User: How can a minibinder grip a surface where exposed nonpolar side chains lie among carboxylates, which are costly to bury without a polar partner? The target is an acyl carrier protein from Sphingomonadaceae.

Target sequence: MTPADRTRRILREHLGVDAEQLTDDAHLADDLGADSLDPVELALAVEDEFSITVTDDETAACTTVGDWIKLVEGRVG

Starting binder: SASEGEALMALLEKYGEKHPEKMREVGKEVMAETDAEEAAELAVDLMADLIGDELGLSEDEIEEAKELGKEIVKDPNVEMSVLRLMAMYARQ

Predicted starting complex, target first:
């Protein structure tokens, strides 16, 4: 699976949404129902999956599905 | 202040290293909240009780610590750091 596909899987499983909802511009809170703790949990899940470090500022900046994918793609080669 | 947030995090991290199973229980309870502000305040309440009891603090001292901790976690950076620590222990 590509890093993007693995990231979408994490988001789908964590947020309990359908794969079709995970468009790049989908907003986690507004479109996918994320609560204010979900970004914290997603950051840890992404760190575990990809063996990377995600800072608090980076977590706060990732408001869409595309934001998370770009973060991951920038860290993995 | 930034130094107060650093002191809070050092205290929580030290407690978690010493009492990882207690911290896991706290983390699970905190992360059951859906609102980050309420979760961070719950973390302060639970940790002040646990650390205060271990140190033999009076009820007044524990209440003062809760009030101070709740002011410190109003800083969004401290709130995020506290919740990240709680989530890390909850996942263990």

Expert: It has to address both kinds of chemistry. Every structure and binding change here is predicted by computation, and none is confirmed by measurement.

At one end of the site, binder M31 in helix 2 lies against target L37 and E41, and A39 in helix 3 also meets L37. Binder loop residue T34 rests on target D35, and both T34 and binder A36 make backbone hydrogen bonds with target S36.

The binder's helix 5 covers the rest. Its M80 lies on target D56 and T59, its S81 hydrogen-bonds to D56, and its L83 covers target L37 and V40. Binder R84, M88 and R91 surround target L44, with the arginines forming salt bridges to target E47 and D48, respectively. Each round mutates the incumbent, the best binder so far.

User: What happens with G16A and T34S?

Expert: The ranking is about level, so the starting design stays. Binder position 16, in helix 1, has no steady target contact either way. S34 still rests on target D35 but lacks the backbone bond to S36. Binder S81 also loses its bond to target D56, L83 its contact with V40, and R84 its bond to the backbone of target V54. The contacts do not explain why these losses leave the ranking unmoved.

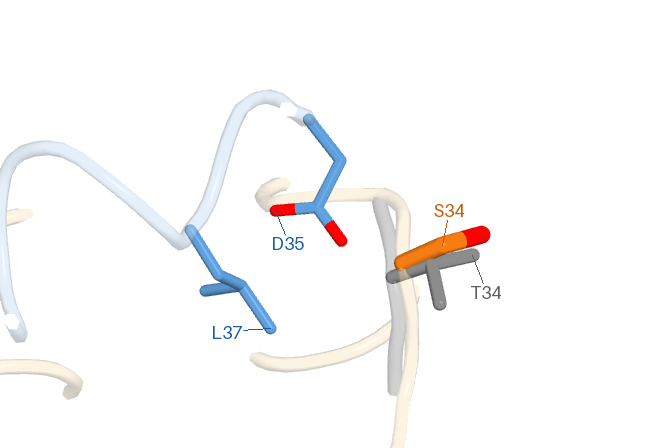
T34S beside target D35 and L37, with the old side chain gray, the new one orange and target residues blue. Throughout, dashed lines are the polar contacts of just the one model drawn; a bond that most other predictions lack is treated as absent in the text.

User: How about V30H with M80E?

Expert: That pair ranks far worse. Binder V30, in helix 2, only grazes target L37, whereas M80 packs against target D56 and T59. The variant cannot be placed reliably. Trading methionine's nonpolar packing for a charged group is a plausible cost, though V30H may contribute.

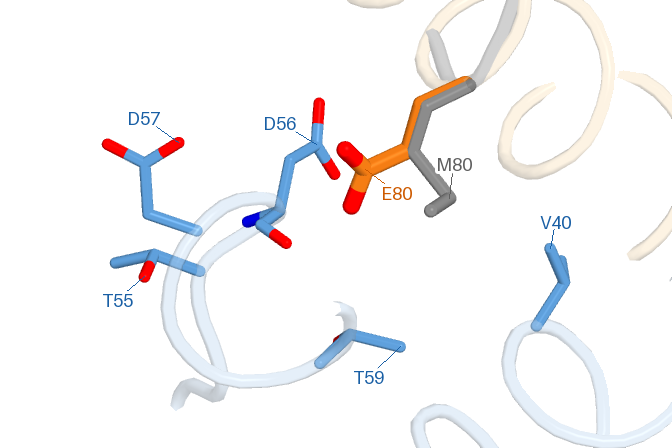
M80E, laid onto the earlier design's pose, near target V40, D56 and T59.

User: And D35S with R84I?

Expert: A large predicted loss. The binder's loop residue D35 has just a slight contact with target S36, but binder R84 engages target L44, E47 and V54. No dependable pose emerges, so I can only infer that isoleucine suffers from being unable to replace arginine's polar bonds.

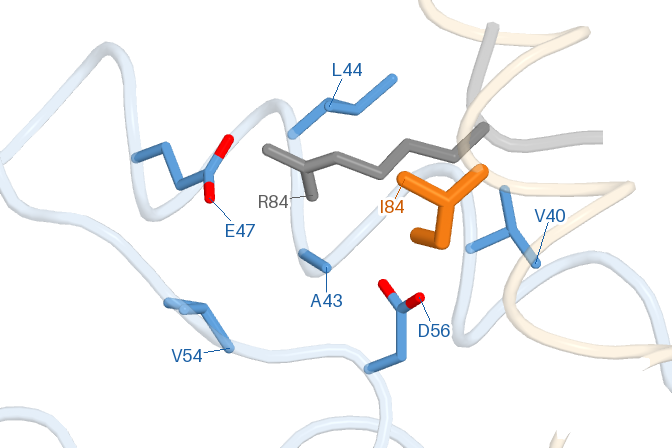
R84I among target L44, E47, V54 and D56.

User: What do R84H and A87G do?

Expert: They rank better, and both enter the incumbent. Binder H84 keeps the packing against target L44 and replaces the salt bridge to E47 with a hydrogen bond. Binder position 87, also in helix 5, goes from brushing target V40 and L44 to brushing only L44. Elsewhere, binder D35 gains a hydrogen bond to target S36. Histidine may suit this boundary because one compact ring offers a face to leucine and a polar edge to glutamate, but neither mutation is tested alone.

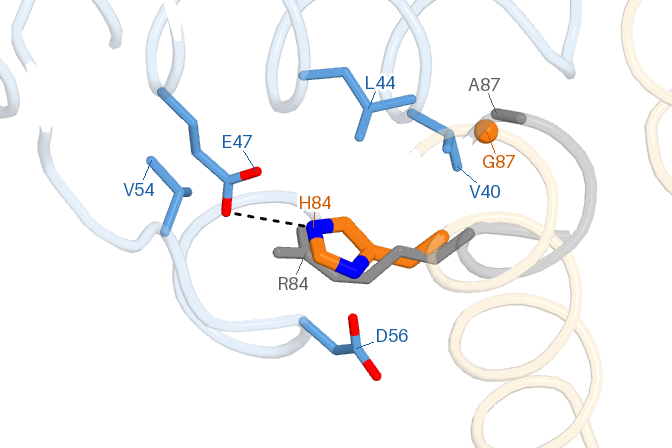
R84H and A87G with target V40, L44 and E47.

User: What about D35Y and S81R?

Expert: They are computed to be strongly unfavorable. Binder Y35 gives up the hydrogen bond to target S36 and leans on the target's own D35. Binder R81 hardly reaches target D56, to which serine makes a hydrogen bond. Losing these bonds may be the cost, and an opposite charge nearby does not guarantee a salt bridge.

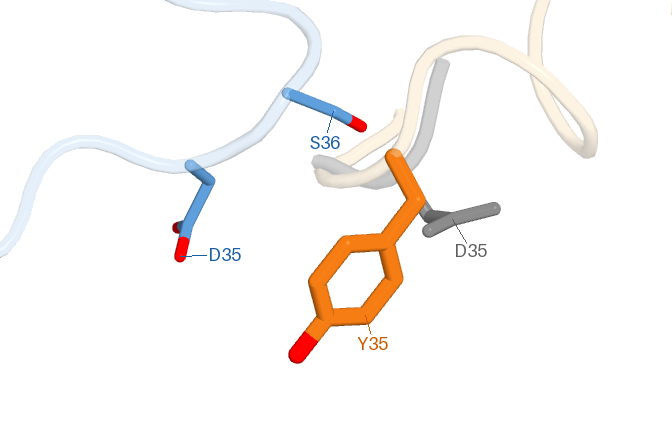
Binder mutation D35Y next to target D35 and S36.

User: How do A36F and L83V fare?

Expert: Far worse than the incumbent in the ranking. Binder A36, in helix 3, sits against target S36, and L83 covers target L37 and V40. The variant has no trustworthy pose. An aromatic ring might be hard to accommodate so close to a backbone hydrogen bond, but its effect cannot be separated from valine's.

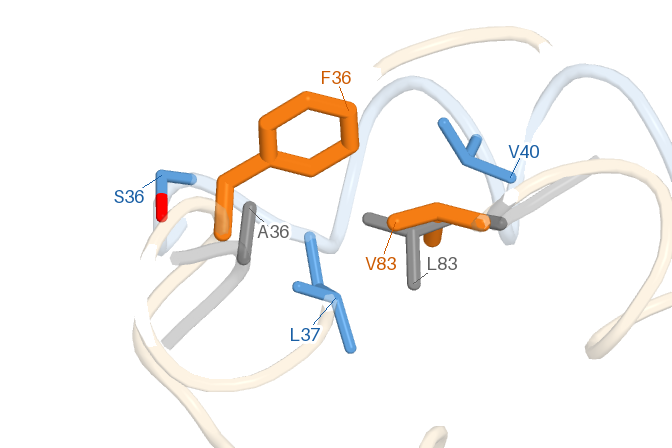
A36F and L83V with target S36, L37 and V40.

User: And N77Y plus L83F?

Expert: This is predicted to impair binding severely. Binder N77, in helix 5, only skims target D56, while L83 occupies the nonpolar patch at target L37 and V40. The new arrangement is too uncertain to read. Phenylalanine keeps the nonpolar character, so its bulk is one suspect, and the added tyrosine is another.

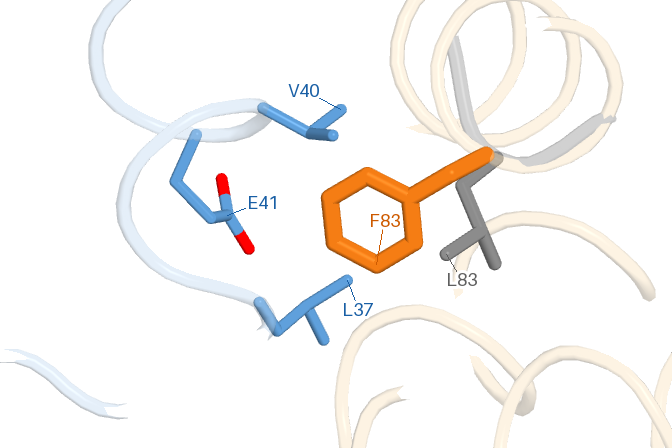
L83F, superimposed on the earlier design's pose, near target L37, V40 and E41.

User: What follows from M80S and M88Y?

Expert: A large predicted loss. Binder S80 still touches target D56 but no longer reaches T59, and Y88 keeps only a glancing contact with target L44, where methionine packs. Both changes thin the packing along helix 5, suggesting that long, flexible nonpolar side chains follow this surface better.

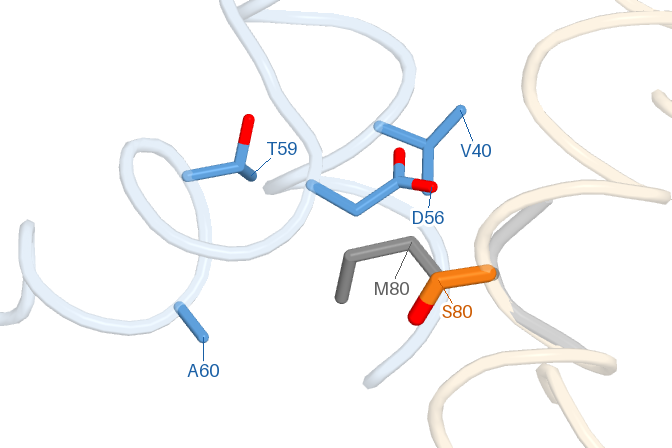
M80S beside target D56, T59 and A60.

User: What about A36R with H84F?

Expert: The variant ranks far worse. In the incumbent, binder A36 meets target S36, and H84 contacts target L44 and E47. The new contacts cannot be assigned with confidence. Phenylalanine cannot supply histidine's hydrogen bond to E47, which may matter, although the large, charged R36 could also be responsible.

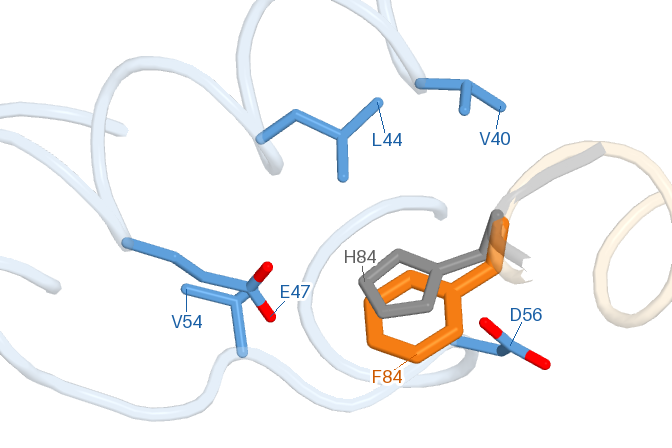
H84F, placed on the earlier design's pose, with target V40, L44 and E47.

User: Suppose H84F is paired with E33D instead?

Expert: That is also computed to be strongly unfavorable. Binder loop position 33 grazes target L37 before and after. F84 packs broadly against target V40, A43, L44 and D56, but the E47 hydrogen bond disappears. Binder R91 gains contact with target A45, while M80 loses T59 and M88 loses L44. Both H84F variants fare badly, suggesting that extra nonpolar contact here does not repay a lost polar bond and disturbed neighbors.

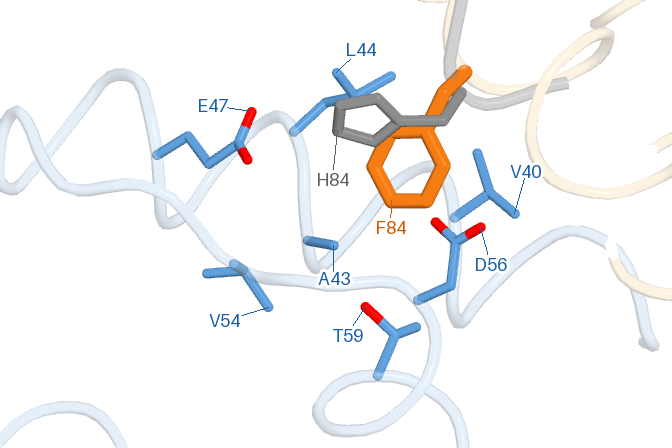
H84F among target V40, A43, L44, E47 and D56.

User: How do M31L and S81K compare?

Expert: They rank worse. Binder L31 retains methionine's contacts with target L37 and E41, and K81 replaces serine's hydrogen bond to target D56 with a salt bridge. The contacts alone do not explain the loss. Possibly the cost of ordering and partly desolvating a long charged side chain outweighs what the bridge returns.

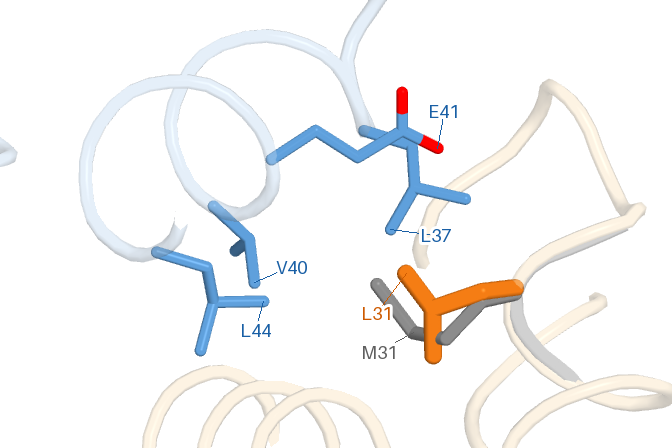
M31L near target L37, V40, E41 and L44.

User: And T34V with M80R?

Expert: A predicted loss. Binder V34 exchanges threonine's packing against target D35 for faint contacts with target D35, S36 and L37. Binder R80 hydrogen-bonds to the backbone of target D56 and lies against D56 and A60, but leaves T59. The new bond apparently fails to offset the altered packing at one or both positions.

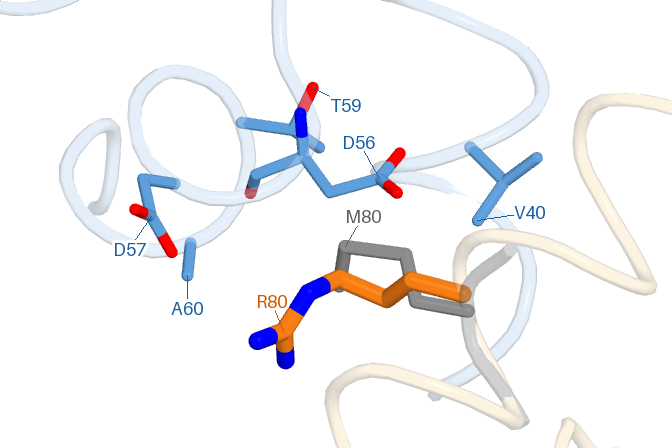
M80R with target D56, T59 and A60.

User: What do M31Y and E33V give?

Expert: They are predicted to impair binding greatly. Binder Y31 still meets target L37 and E41, and V33, like glutamate, just brushes L37. Elsewhere, binder M88 loses its packing against target L44. The bulkier tyrosine might shift how the helices sit, but the local contacts say little about so large a drop.

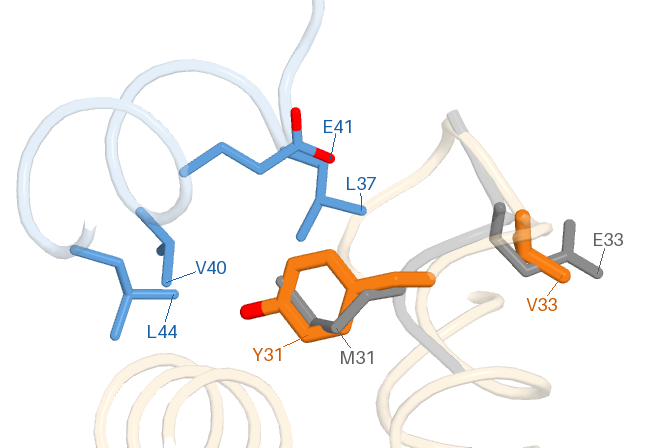
M31Y and E33V beside target L37, E41 and L44.

User: What about E21D and E33M?

Expert: A predicted gain, and both are carried forward. Binder position 21, in helix 2, has no steady target contact in either form. M33 only grazes target L37, as glutamate does, and binder D35 loses its hydrogen bond to target S36. These contacts do not explain the gain. Removing a negative charge near an acidic target could help, but E33V removes it too in a losing pair, so that remains conjecture.

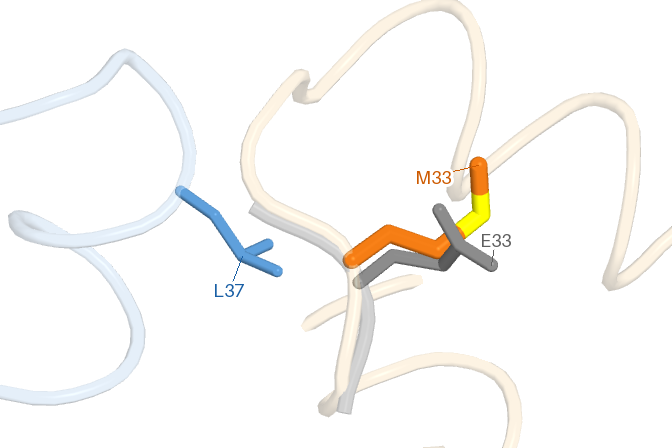
E33M next to target L37.

User: How does the incumbent respond to A36I and L83A?

Expert: The pair is predicted to improve binding and joins the incumbent. Binder I36 keeps the backbone bond and packing with target S36 and now also reaches L37. Binder A83 lets go of target L37 while retaining V40, and S81 adds a backbone hydrogen bond with target D56. One side chain grows onto L37 as the other withdraws, so they may compensate for each other. A36F with L83V makes a similar trade in size and ranks far worse, which suggests that exact shape matters.

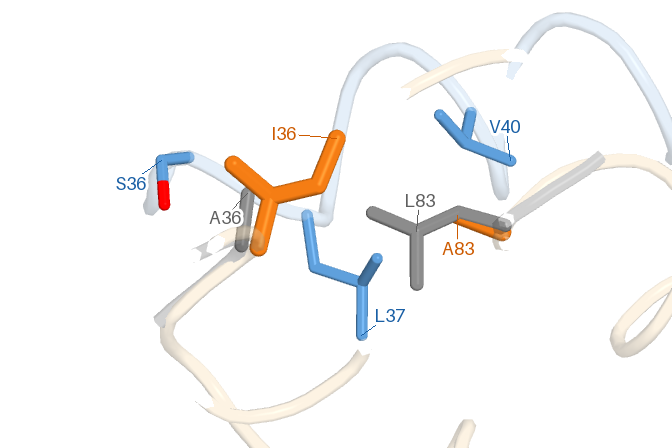
A36I and L83A around target S36, L37 and V40.

User: And M31R with T34K?

Expert: They rank far worse. Binder R31 forms a salt bridge with target E41 but abandons L37. K34 rests on target D35 as threonine does, without a salt bridge, and binder S81 loses its backbone bond with target D56. Complementary charge seems a poor substitute for covering the leucine, though either mutation could contribute.

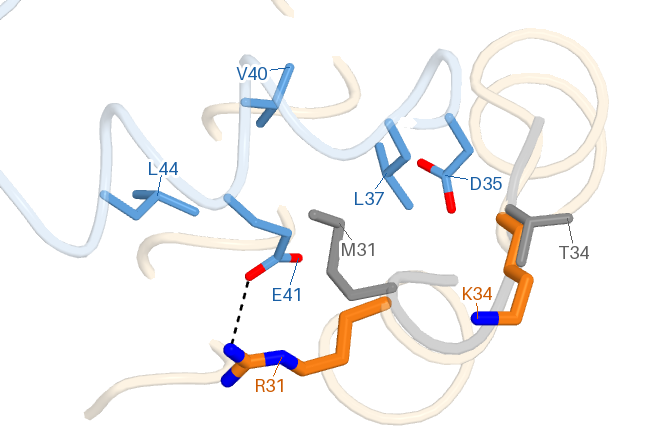
M31R and T34K with target D35, L37 and E41.

User: What happens with M31N and M80N?

Expert: The change is computed to be highly unfavorable. Binder M31 packs against target L37 and E41, and M80 against target D56 and T59. With both replaced, no reliable complex is predicted. Asparagine is shorter and more polar, so it probably cannot reproduce that packing.

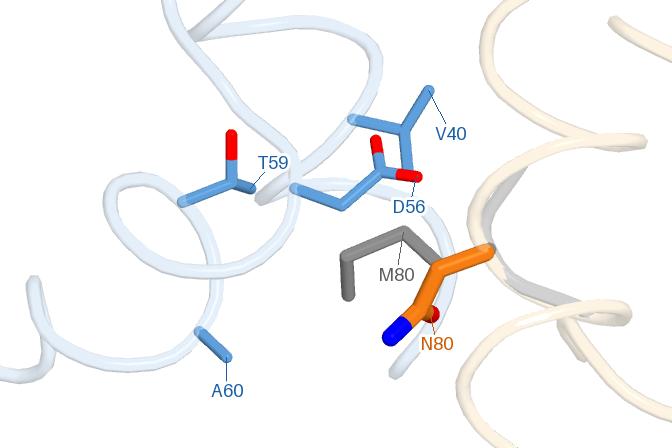
M80N, overlaid on the earlier design's pose, near target V40, D56 and T59.

User: Which design is best overall?

Expert: The one carrying E21D, E33M, A36I, L83A, R84H and A87G. It ranks far better than the start, and its interface is predicted with confidence.

Final binder: SASEGEALMALLEKYGEKHPDKMREVGKEVMAMTDIEEAAELAVDLMADLIGDELGLSEDEIEEAKELGKEIVKDPNVEMSVAHLMGMYARQ

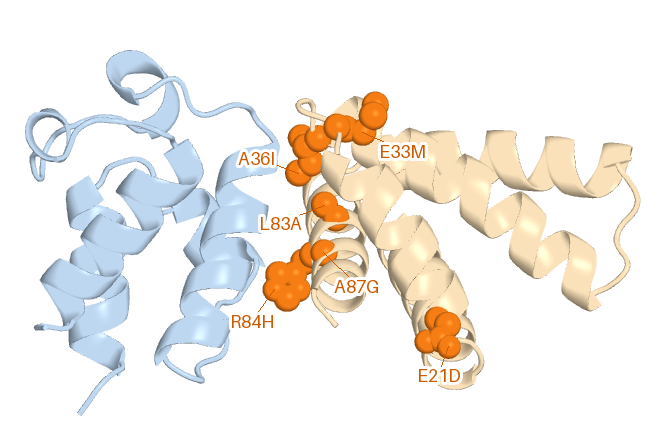
The whole final complex, with the target pale blue, the binder pale orange and side chains that differ from the start as orange spheres.

User: What does this target want from a binder?

Expert: The predictions favor nonpolar cover for target L37, V40 and L44, bordered by well-placed polar bonds. On the binder, that means flexible M31, branched I36 and small A39 around target L37, with position 36 also making a backbone bond to S36 and T34 resting on target D35.

Along binder helix 5, they favor methionine at 80 against target D56 and T59, a short hydrogen-bonding serine at 81 for D56, and alanine at 83 over V40 when paired with I36. Binder H84, M88 and R91 enclose target L44, while the histidine hydrogen-bonds to E47 and the arginine pairs with D48.

The predictions disfavor designs with purely nonpolar residues at binder position 84, polar or charged replacements at 80, or aromatic rings at 31, 36, 83 or 88. Designs adding positive charge at 31, 34, 36, 80 or 81 also rank worse, despite the target's acidity. Because the mutations come in pairs, these preferences apply most safely to the combinations described.